# An antibody Fv against a Tsi6 domain-containing protein

The surface covered by the starting antibody consisted of a loop and neighbouring helices, where leucines and aromatic residues lay beside acidic side chains. It belonged to a Tsi6 domain-containing protein from Gammaproteobacteria. All structures and binding outcomes described here were computed, and none was measured.

Target sequence: MTATDRLSLLQYEHLGLDDVAAAEFKVALGELRKLALGDRYEHHAALHLGDIAEAENRQQLDQTKNWGIGFLQGLTCAQTLTEEQVRALRGVFQAAAKRSLARMPG

Starting Fv: VH: QVQLKESGPGLVAPSQSLSITCTVSGFSLTSKPVHWVRQPPGKGLEWLGVILGNGRTVYNSALMSRLSINRDNSKSQVFLKLNSLQTDDTAIYYCARSRRTFRIAFAYWGQGTLVTVSA VL: DIQMTQSPASLSASVGETVTITCRASENIDFVLAWYQHKQGKSPQLLVYNTNMLAEGVPSRFSGSGSGTQFSLKINSLQPEDFGSYYCQHDFEAPLTFGGGTKLEIK

Modelled complex:
């Protein structure tokens, strides 16, 4: 059993997101997996993407975005990923936030 | 706001089946999983299973041969059924929900319902 | 299945003391561990999630730490309302098993 298998068991496949949030998360997860960051970083990033997709209002979206920014800053400071990888991951987070914002009223 | 409330039979005879209803409010059953947890008297908490927003279920392997979880989304109700009851199935039964879907930690609990399995 | 071993099973302490409860997972669960308080006759109450994140309304005298397989809940300056049972739980994969519990009693 790998870390990827565990990430996909309860955190992805068993979540009951509404149709729109589920579709947004699946798009973001696809973009994340293309980065091939390794299971540990993919797992943590996927949790942040799920929070962003599940945001119900601008306040929640801002909070989940800020949590993601902190995660990215931690990766940068620890130099565990290249600057190119961190930049690509930031793009995935930004795209997810943009999709979540677009479905919100006002 | 988010509320869960269990309703059960109280007293049930051994070998019979237990049916408990969790009535929820403040959220849709299609958007958040609902979990079941029990606590036998004087013992710890035991996770029983979950019904996901898409209707899939996952059960504790120790009970899966006797346990089923179903729901009625239109009535905001989740049903726990446990067959072939034994006296050690006596417990307080809770339904519970996480604050967030991806962060499963149970922030919301029902008040619990005691079920006693006795002749 | 991932087993959660909690220690001690029971603990006696006085108001104002600091106590630490530990939880060990049989497998690496990264940081996805929660702590609950459960008082007799009440529903469980979430205290900590993701190892060290306090749930809403939980006093700052509670703190969590750890990673991987070893985790701790620390309660500084015990108050009368802190006596009861405490449970850890992982939410890494099903089944979402709980630790065996720690009963915290007044000395």
């Amino acid at each position: 059993m790998t870390a990827t298998d565990r990430l996909s068991l309860l955190q992805y496949e068993h979540l009951g997101l509404d149709d729109v949030a589920a579709a947004e998360f699946k798009v973001a997860l696809g973009e994340l997996r293309k980065l091939a960051l390794g299971d540990r970083y993919e797992h943590h990033a996927a949790l942040h993407l799920g929070d962003i997709a599940e945001a119900e209002n601008r306040q929640q979206l801002d909070q989940t975005k800020n949590w993601g920014i902190g995660f990215l800053q931690g990766l940068t400071c620890a130099q565990t990923l290249t600057e190119e990888q961190v930049r690509a991951l930031r793009g995935v987070f930004q795209a997810a936030a943009k999709r979540s914002l677009a479905r919100m009223p006002g | 706001q988010v509320q869960l409330k269990e309703s059960g039979p109280g007293l049930v005879a051994p070998s019979q089946s237990l049916s408990i209803t969790c009535t929820v409010s403040g959220f849709s059953l299609t958007s958040k999983p609902v979990h079941w947890v029990r606590q036998p008297p004087g013992k710890g908490l035991e996770w029983l299973g979950v019904i996901l927003g898409n209707g899939r279920t996952v059960y504790n392997s120790a009970l899966m041969s006797r346990l089923s979880i179903n729901r009625d989304n239109s009535k905001s109700q989740v049903f726990l059924k446990l067959n072939s009851l034994q006296t050690d199935d006596t417990a307080i039964y809770y339904c519970a929900r996480s604050r967030r879907t991806f962060r499963i930690a149970f922030a919301y609990w029902g008040q619990g319902t005691l079920v006693t399995v006795s002749a | 299945d991932i087993q959660m071993t909690q220690s001690p099973a029971s603990l006696s302490a006085s108001v104002g003391e600091t106590v630490t409860i530990t939880c060990r997972a049989s497998e690496n669960i990264d940081f996805v561990l929660a702590w609950y308080q459960h008082k007799q006759g009440k529903s469980p109450q979430l205290l900590v999630y993701n190892t060290n994140m306090l749930a809403e309304g939980v006093p700052s005298r509670f703190s969590g730490s750890g990673s991987g397989t070893q985790f701790s809940l620390k309660i500084n300056s015990l108050q009368p309302e802190d006596f009861g049972s405490y449970y850890c739980q992982h939410d890494f994969e099903a089944p979402l098993t709980f630790g065996g519990g720690t009963k915290l009693e007044i000395k």

H: and L: mark the antibody's heavy and light chains, while unprefixed residues belong to the target. Numbering is sequential along each chain. Each mutant was built from, and compared with, the best design so far, called the incumbent.

Initially, CDR-H3 supplied most of the interface. H:T101 hydrogen-bonded to E54, H:F102 occupied a hydrophobic patch, and H:R103 formed a salt bridge with D51.

## Mutant 1

Here is what H:S31N + H:V58I + H:F102W did in the model: it lowered affinity. H:S31 had shared a backbone hydrogen bond with G16, H:F102 had rested against L15, L17, F25 and G50, and H:V58 had no stable contact. The mutant could not be placed reliably. Tryptophan may have crowded the patch, though its effect was not isolated.

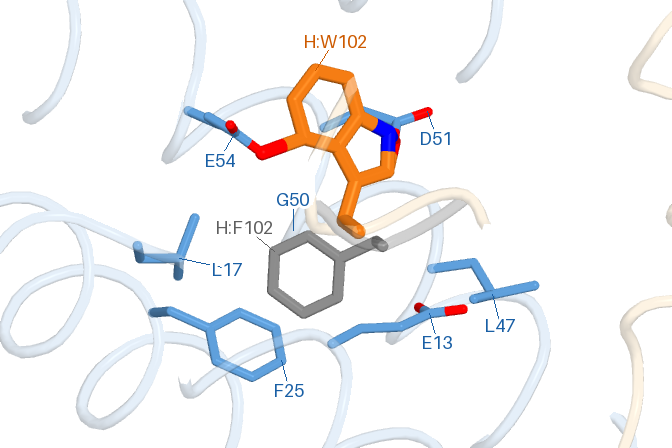
H:F102W near L17, F25, G50 and D51, with the old side chain gray, the new one orange and target residues blue. These views use one predicted model apiece and draw its polar contacts as dashes; the discussion ignores those that don't recur across predictions.

## Mutant 2

Following L:E27S + L:N50T + L:F92E, predicted binding was essentially unaltered. L:S27 remained unengaged, and L:T50 grazed W67 as asparagine had. L:E92 hydrogen-bonded to H44, where phenylalanine had found no steady partner, and H:R100 bonded to Q60. These polar gains may have barely repaid the cost of displacing water. The starting design remained the incumbent.

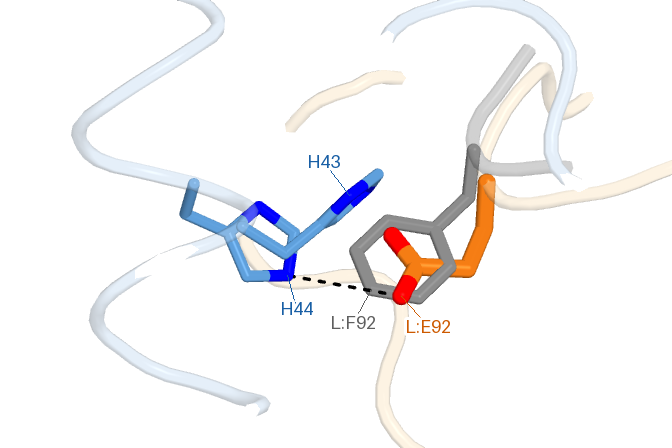
L:F92E beside H43 and H44, with the old binder overlaid on the new pose.

## Mutant 3

L:E27Q + L:N50V + L:L96D was a predicted loss for binding, and no dependable complex emerged. Of the original residues, only L:N50 had even brushed the target, so the contacts did not explain the result. Aspartate at L:96, a position typically near the heavy chain, might have disturbed the Fv itself.

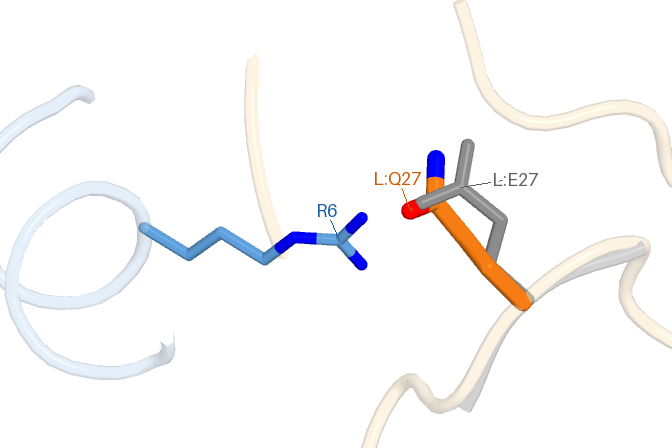
L:E27Q near R6, overlaid on the earlier design's pose.

## Mutant 4

The computed verdict on H:R100H + L:D91H was reduced binding. H:R100 had lightly touched D51, E54 and Q60, whereas L:D91 had no regular partner. The new binding mode was uncertain. Histidine, shorter than arginine and mostly neutral, plausibly suited this acidic neighbourhood less well.

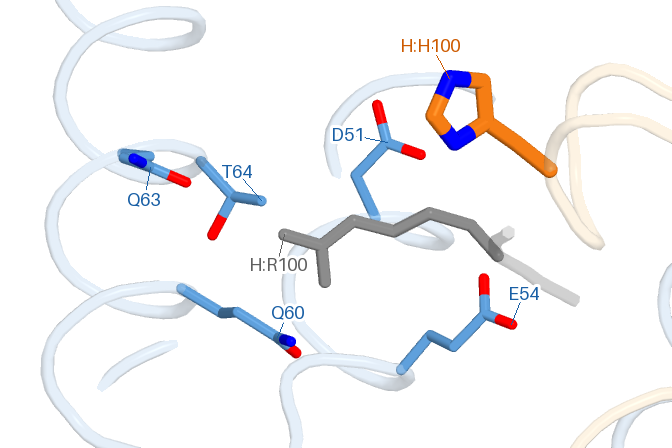
H:R100H near D51, E54 and Q60.

## Mutant 5

The model output for H:F102S + L:F31Y was roughly unaltered binding. Serine gave up the hydrophobic contacts of H:F102. Meanwhile L:Y31, unlike the unengaged phenylalanine, lay against H48, D51 and W67 and hydrogen-bonded to D51. A light-chain gain may have offset a heavy-chain loss. Neither mutation was carried forward.

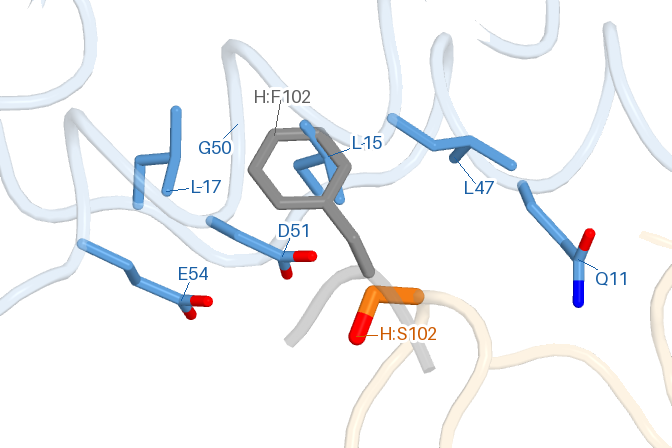
H:F102S among L15, L17, L47 and G50.

## Mutant 6

Set against the incumbent, H:R100G + L:F92G was predicted to bind more weakly, with no trustworthy placement. Only the arginine had touched the target, and only marginally. Glycine removed its charge beside D51 and E54, and may also have loosened both CDR3 loops.

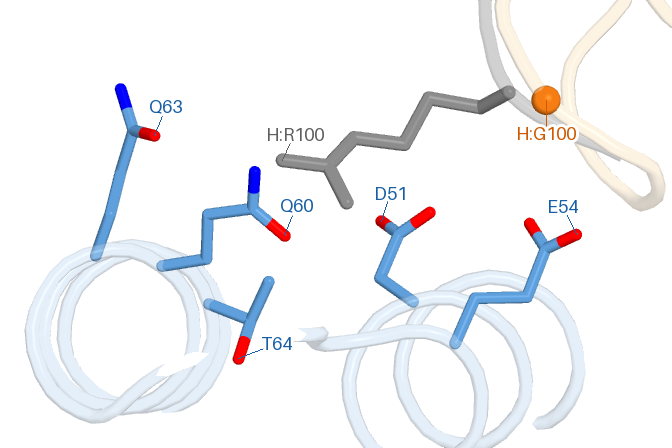
H:R100G near D51, E54 and Q60.

## Mutant 7

Here is what H:G53K + H:T101S + L:F31Y did to predicted affinity: it raised it greatly. H:K53 reached the target loop, as glycine had not, and hydrogen-bonded to the G16 backbone. H:S101 kept the backbone bond to E54, but traded threonine's other bond there and its L15 contact for a bond to the G16 backbone and packing against G16 and L17.

L:Y31 again met H48, D51 and W67, hydrogen-bonding to D51 and now also to the L47 backbone. Elsewhere, H:R99 and H:R100 formed salt bridges with E56, while H:R103 left L47. Securing the loop and helices together probably helped, although no mutation could be credited alone. This mutant became the incumbent.

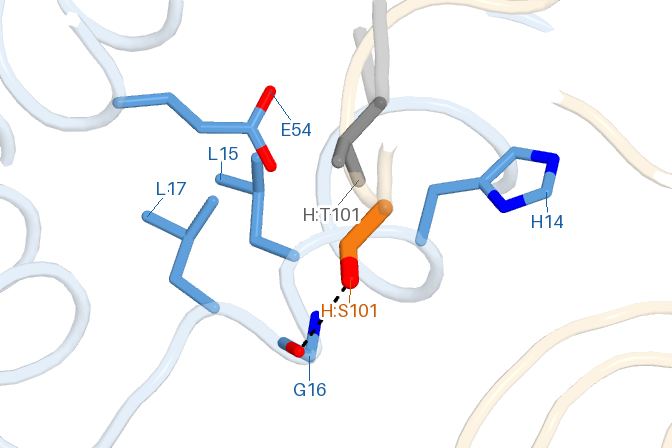
H:T101S beside L15, G16, L17 and E54.

## Mutant 8

Following H:R99K + L:N28Y + L:F92I, modelled binding was sharply reduced. Lysine kept the charge of H:R99 but lost its E56 salt bridge. In the new incumbent, L:F92 had covered H43, H44 and L47; isoleucine missed H44. L:Y28 leaned on H44, which asparagine had only skimmed, while L:D30 lost its hold there. Small heavy-chain gains apparently could not compensate.

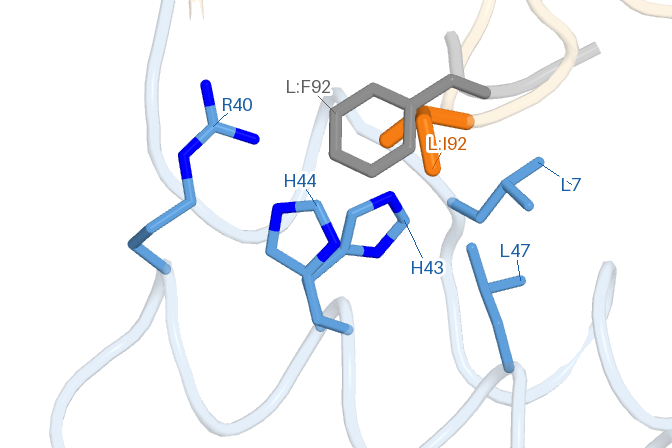
L:F92I near H43, H44 and L47.

## Mutant 9

H:L52S + H:I104Y was a large predicted loss for binding. Serine abandoned leucine's packing against E13 and H14, and H:Y104 merely exchanged a glancing contact with H14 for others with D51 and E54. The bonds from L:Y31 to L47 and from L:N50 to D51 also vanished, suggesting that the disturbance spread across the interface.

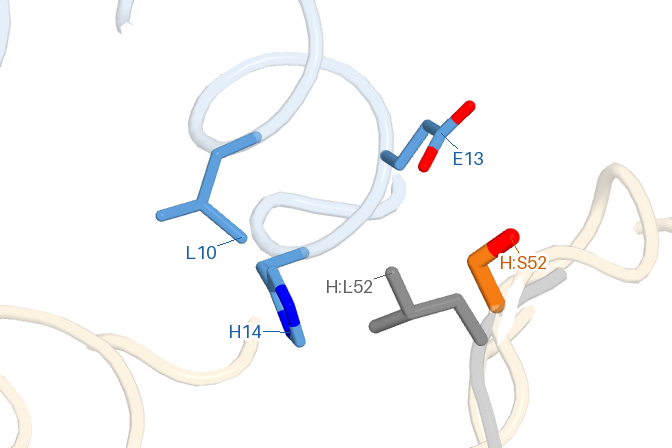
H:L52S near L10, E13 and H14.

## Mutant 10

The computed verdict on H:K53Y + L:E27W + L:M53Q was greatly reduced binding. H:Y53 lay against L15 without lysine's bond to G16. L:W27 pressed on R40, previously only grazed, and L:Q53 hydrogen-bonded to Q63, which methionine had contacted. However, the antibody shifted, breaking the links from H:R99 to E56, H:S101 to G16 and L:Y31 to L47. Those polar anchors seemed worth more than the new contacts.

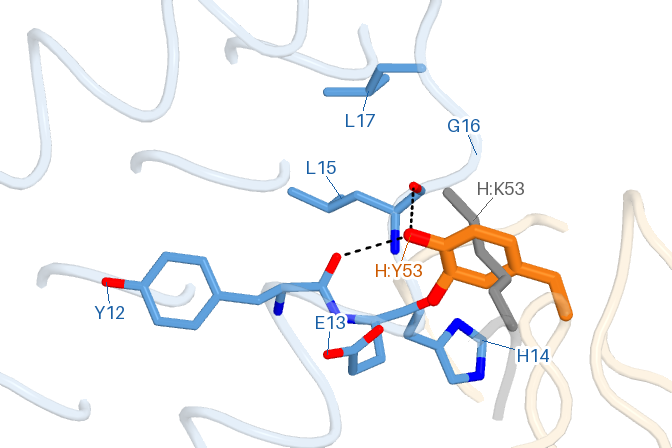
H:K53Y beside H14, L15, G16 and L17.

## Mutant 11

The model output for H:R99E + L:D30L was severely impaired binding, without a credible docking arrangement. Glutamate put a negative charge where arginine had paired with E56, inviting repulsion. Leucine could not reproduce the side-chain hydrogen bonding available to L:D30 at H44 and H48. Either change could have been responsible.

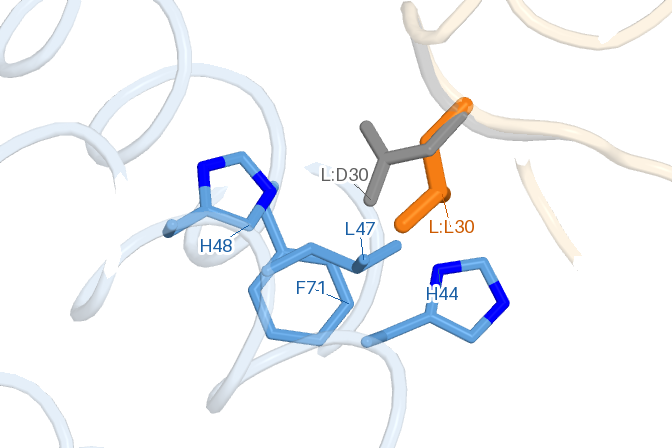
L:D30L near H44 and H48, overlaid on the earlier design's pose.

## Mutant 12

Compared with the incumbent, H:R100K + H:I104L was expected to bind far more weakly. Arginine had bridged to both E54 and E56, whereas lysine retained only the E56 bridge. H:L104 lost a faint contact with H14, and light-chain packing on W67 rearranged. Arginine's broad guanidinium group probably spanned the glutamates better than lysine's amine could.

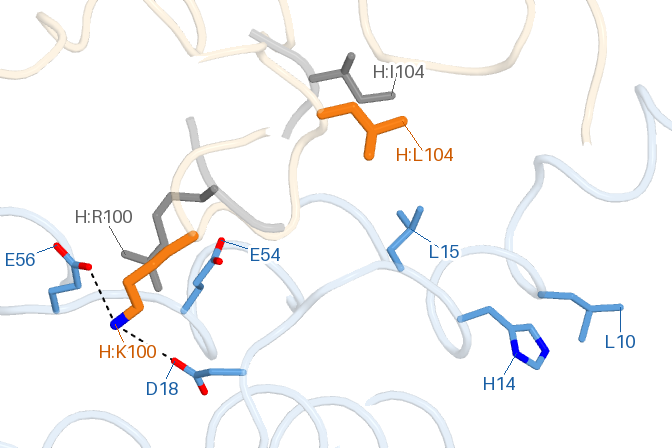
H:R100K + H:I104L near H14, E54 and E56.

## Mutant 13

Here is what H:N54R + L:F92T did in the model: it lowered affinity steeply. H:N54 had scarcely reached E13, while L:F92 had covered H43, H44 and L47. No reliable structure showed whether arginine could pair with E13. Threonine was plausibly too small to replace the aromatic ring.

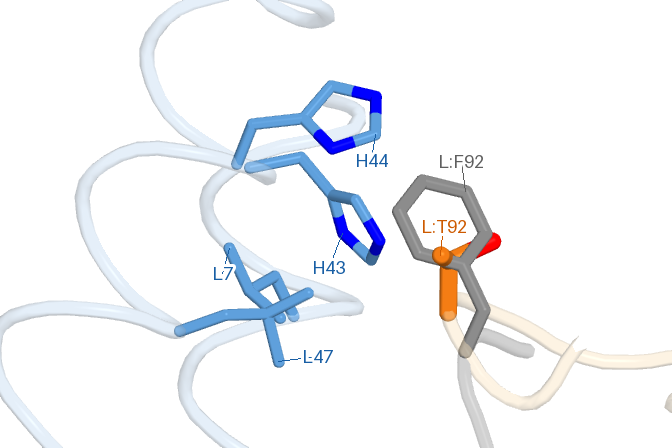
L:F92T near H43, H44 and L47.

## Mutant 14

Following H:H35T + L:F92I, predicted binding was greatly reduced. Neither residue at H:35 engaged the target. L:I92 again missed H44, and this time lost the backbone bond to H43. H:F102 and L:Y31 also lost interactions with L47. The recurrence suggested that isoleucine fitted poorly, although H:H35T might have altered support for the loops.

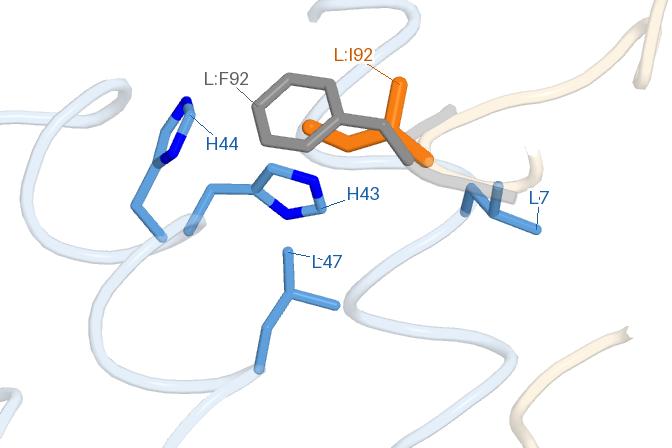
L:F92I beside L7, H43, H44 and L47.

## Mutant 15

H:S101G + H:I104F + L:Y31I was a major predicted loss for binding, and the complex was poorly defined. The mutations removed the serine hydroxyl beside G16 and the tyrosine that had bonded to L47 and D51, while enlarging a residue that had hardly met H14. Weakening anchors on both chains was a likely cause.

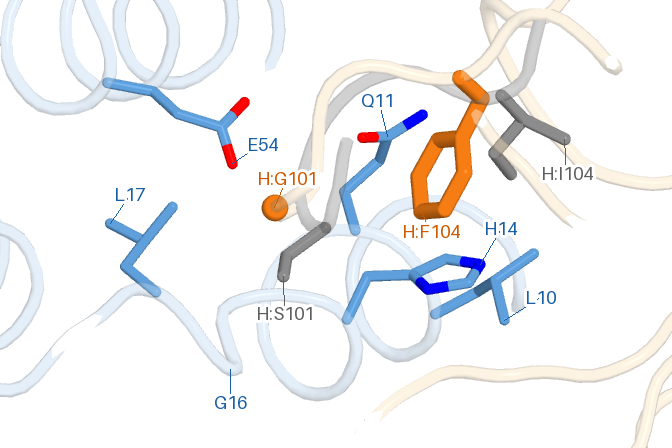
H:S101G + H:I104F near H14, G16, L17 and E54, overlaid on the earlier design's pose.

## Mutant 16

The computed verdict on H:R99E + H:R100N + H:S101L was drastically reduced binding. The arginines that had paired with E54 and E56 gave way to an acid and an amide, and bulky leucine replaced the serine nestled against G16 and L17. No convincing complex was obtained, consistent with both charge repulsion and crowding.

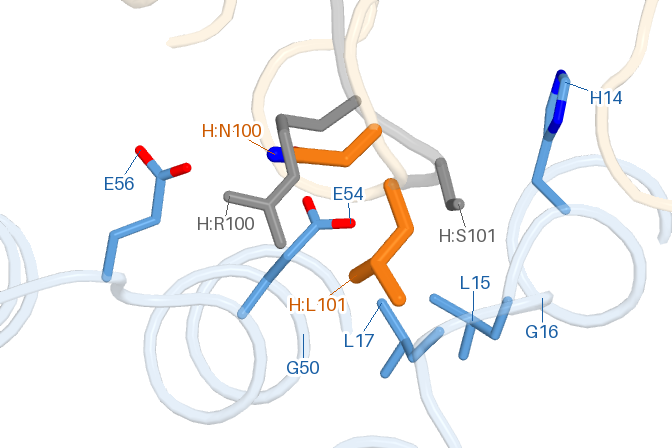
H:R100N + H:S101L near G16, L17, E54 and E56, overlaid on the earlier design's pose.

## Mutant 17

The model output for H:L52W + L:A94S was improved binding. Tryptophan rested on L10 and Q11, where leucine had met E13 and H14. L:S94 lay against D5 and shared a backbone hydrogen bond with it, replacing alanine's slight touch on L7. H:R100 also gained a salt bridge with D18. Both mutations engaged the target's N-terminal stretch, and either may have supplied the gain. This mutant became the incumbent.

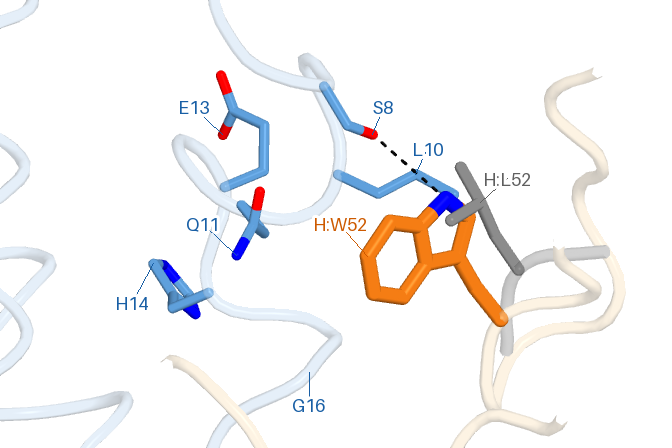
H:L52W near L10, Q11, E13 and H14.

## What the target wanted from a binder

The best design was mutant 17, carrying H:L52W + H:G53K + H:T101S + L:F31Y + L:A94S. It had a confidently modelled interface and was predicted to bind far better than the start.

Final Fv: VH: QVQLKESGPGLVAPSQSLSITCTVSGFSLTSKPVHWVRQPPGKGLEWLGVIWKNGRTVYNSALMSRLSINRDNSKSQVFLKLNSLQTDDTAIYYCARSRRSFRIAFAYWGQGTLVTVSA VL: DIQMTQSPASLSASVGETVTITCRASENIDYVLAWYQHKQGKSPQLLVYNTNMLAEGVPSRFSGSGSGTQFSLKINSLQPEDFGSYYCQHDFESPLTFGGGTKLEIK

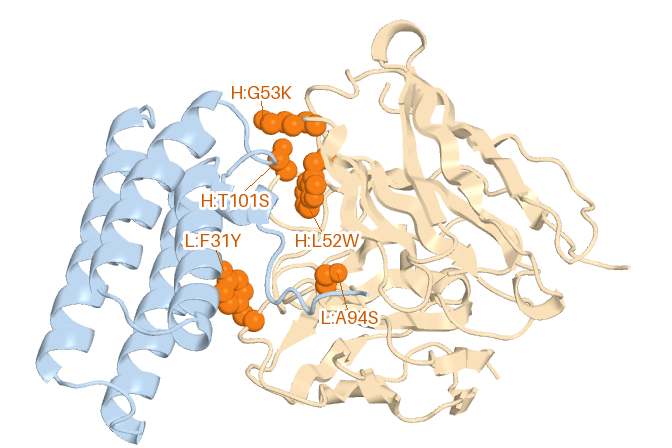
The final complex, with the target pale blue, the binder pale orange and side chains differing from the start as orange spheres.

Because mutations came in groups, individual preferences remained inferences. The predictions favored arginines at H:99, H:100 and H:103, facing the acidic D18, D51, E54 and E56. Along the L15–L17 loop, they favored backbone hydrogen bonding from a long lysine at H:53 and a compact serine at H:101.

Aromatic residues covered the remaining core: H:W52 at L10 and Q11, H:F102 between L17 and the L47–E54 helix, and L:F92 at H43, H44 and L47. L:Y31 combined a ring against H48 and W67 with a hydroxyl able to reach D51. Polar residues completed the rim, with L:D30 at H44 and H48, L:E27 and L:E93 paired with R40 and R6, and L:S94 at D5.

The predictions argued against replacing H:R99 or H:R100, even with lysine, and against shrinking H:52 or an engaged L:F92. They also disfavored trading established hydrogen bonds and salt bridges for extra hydrophobic bulk.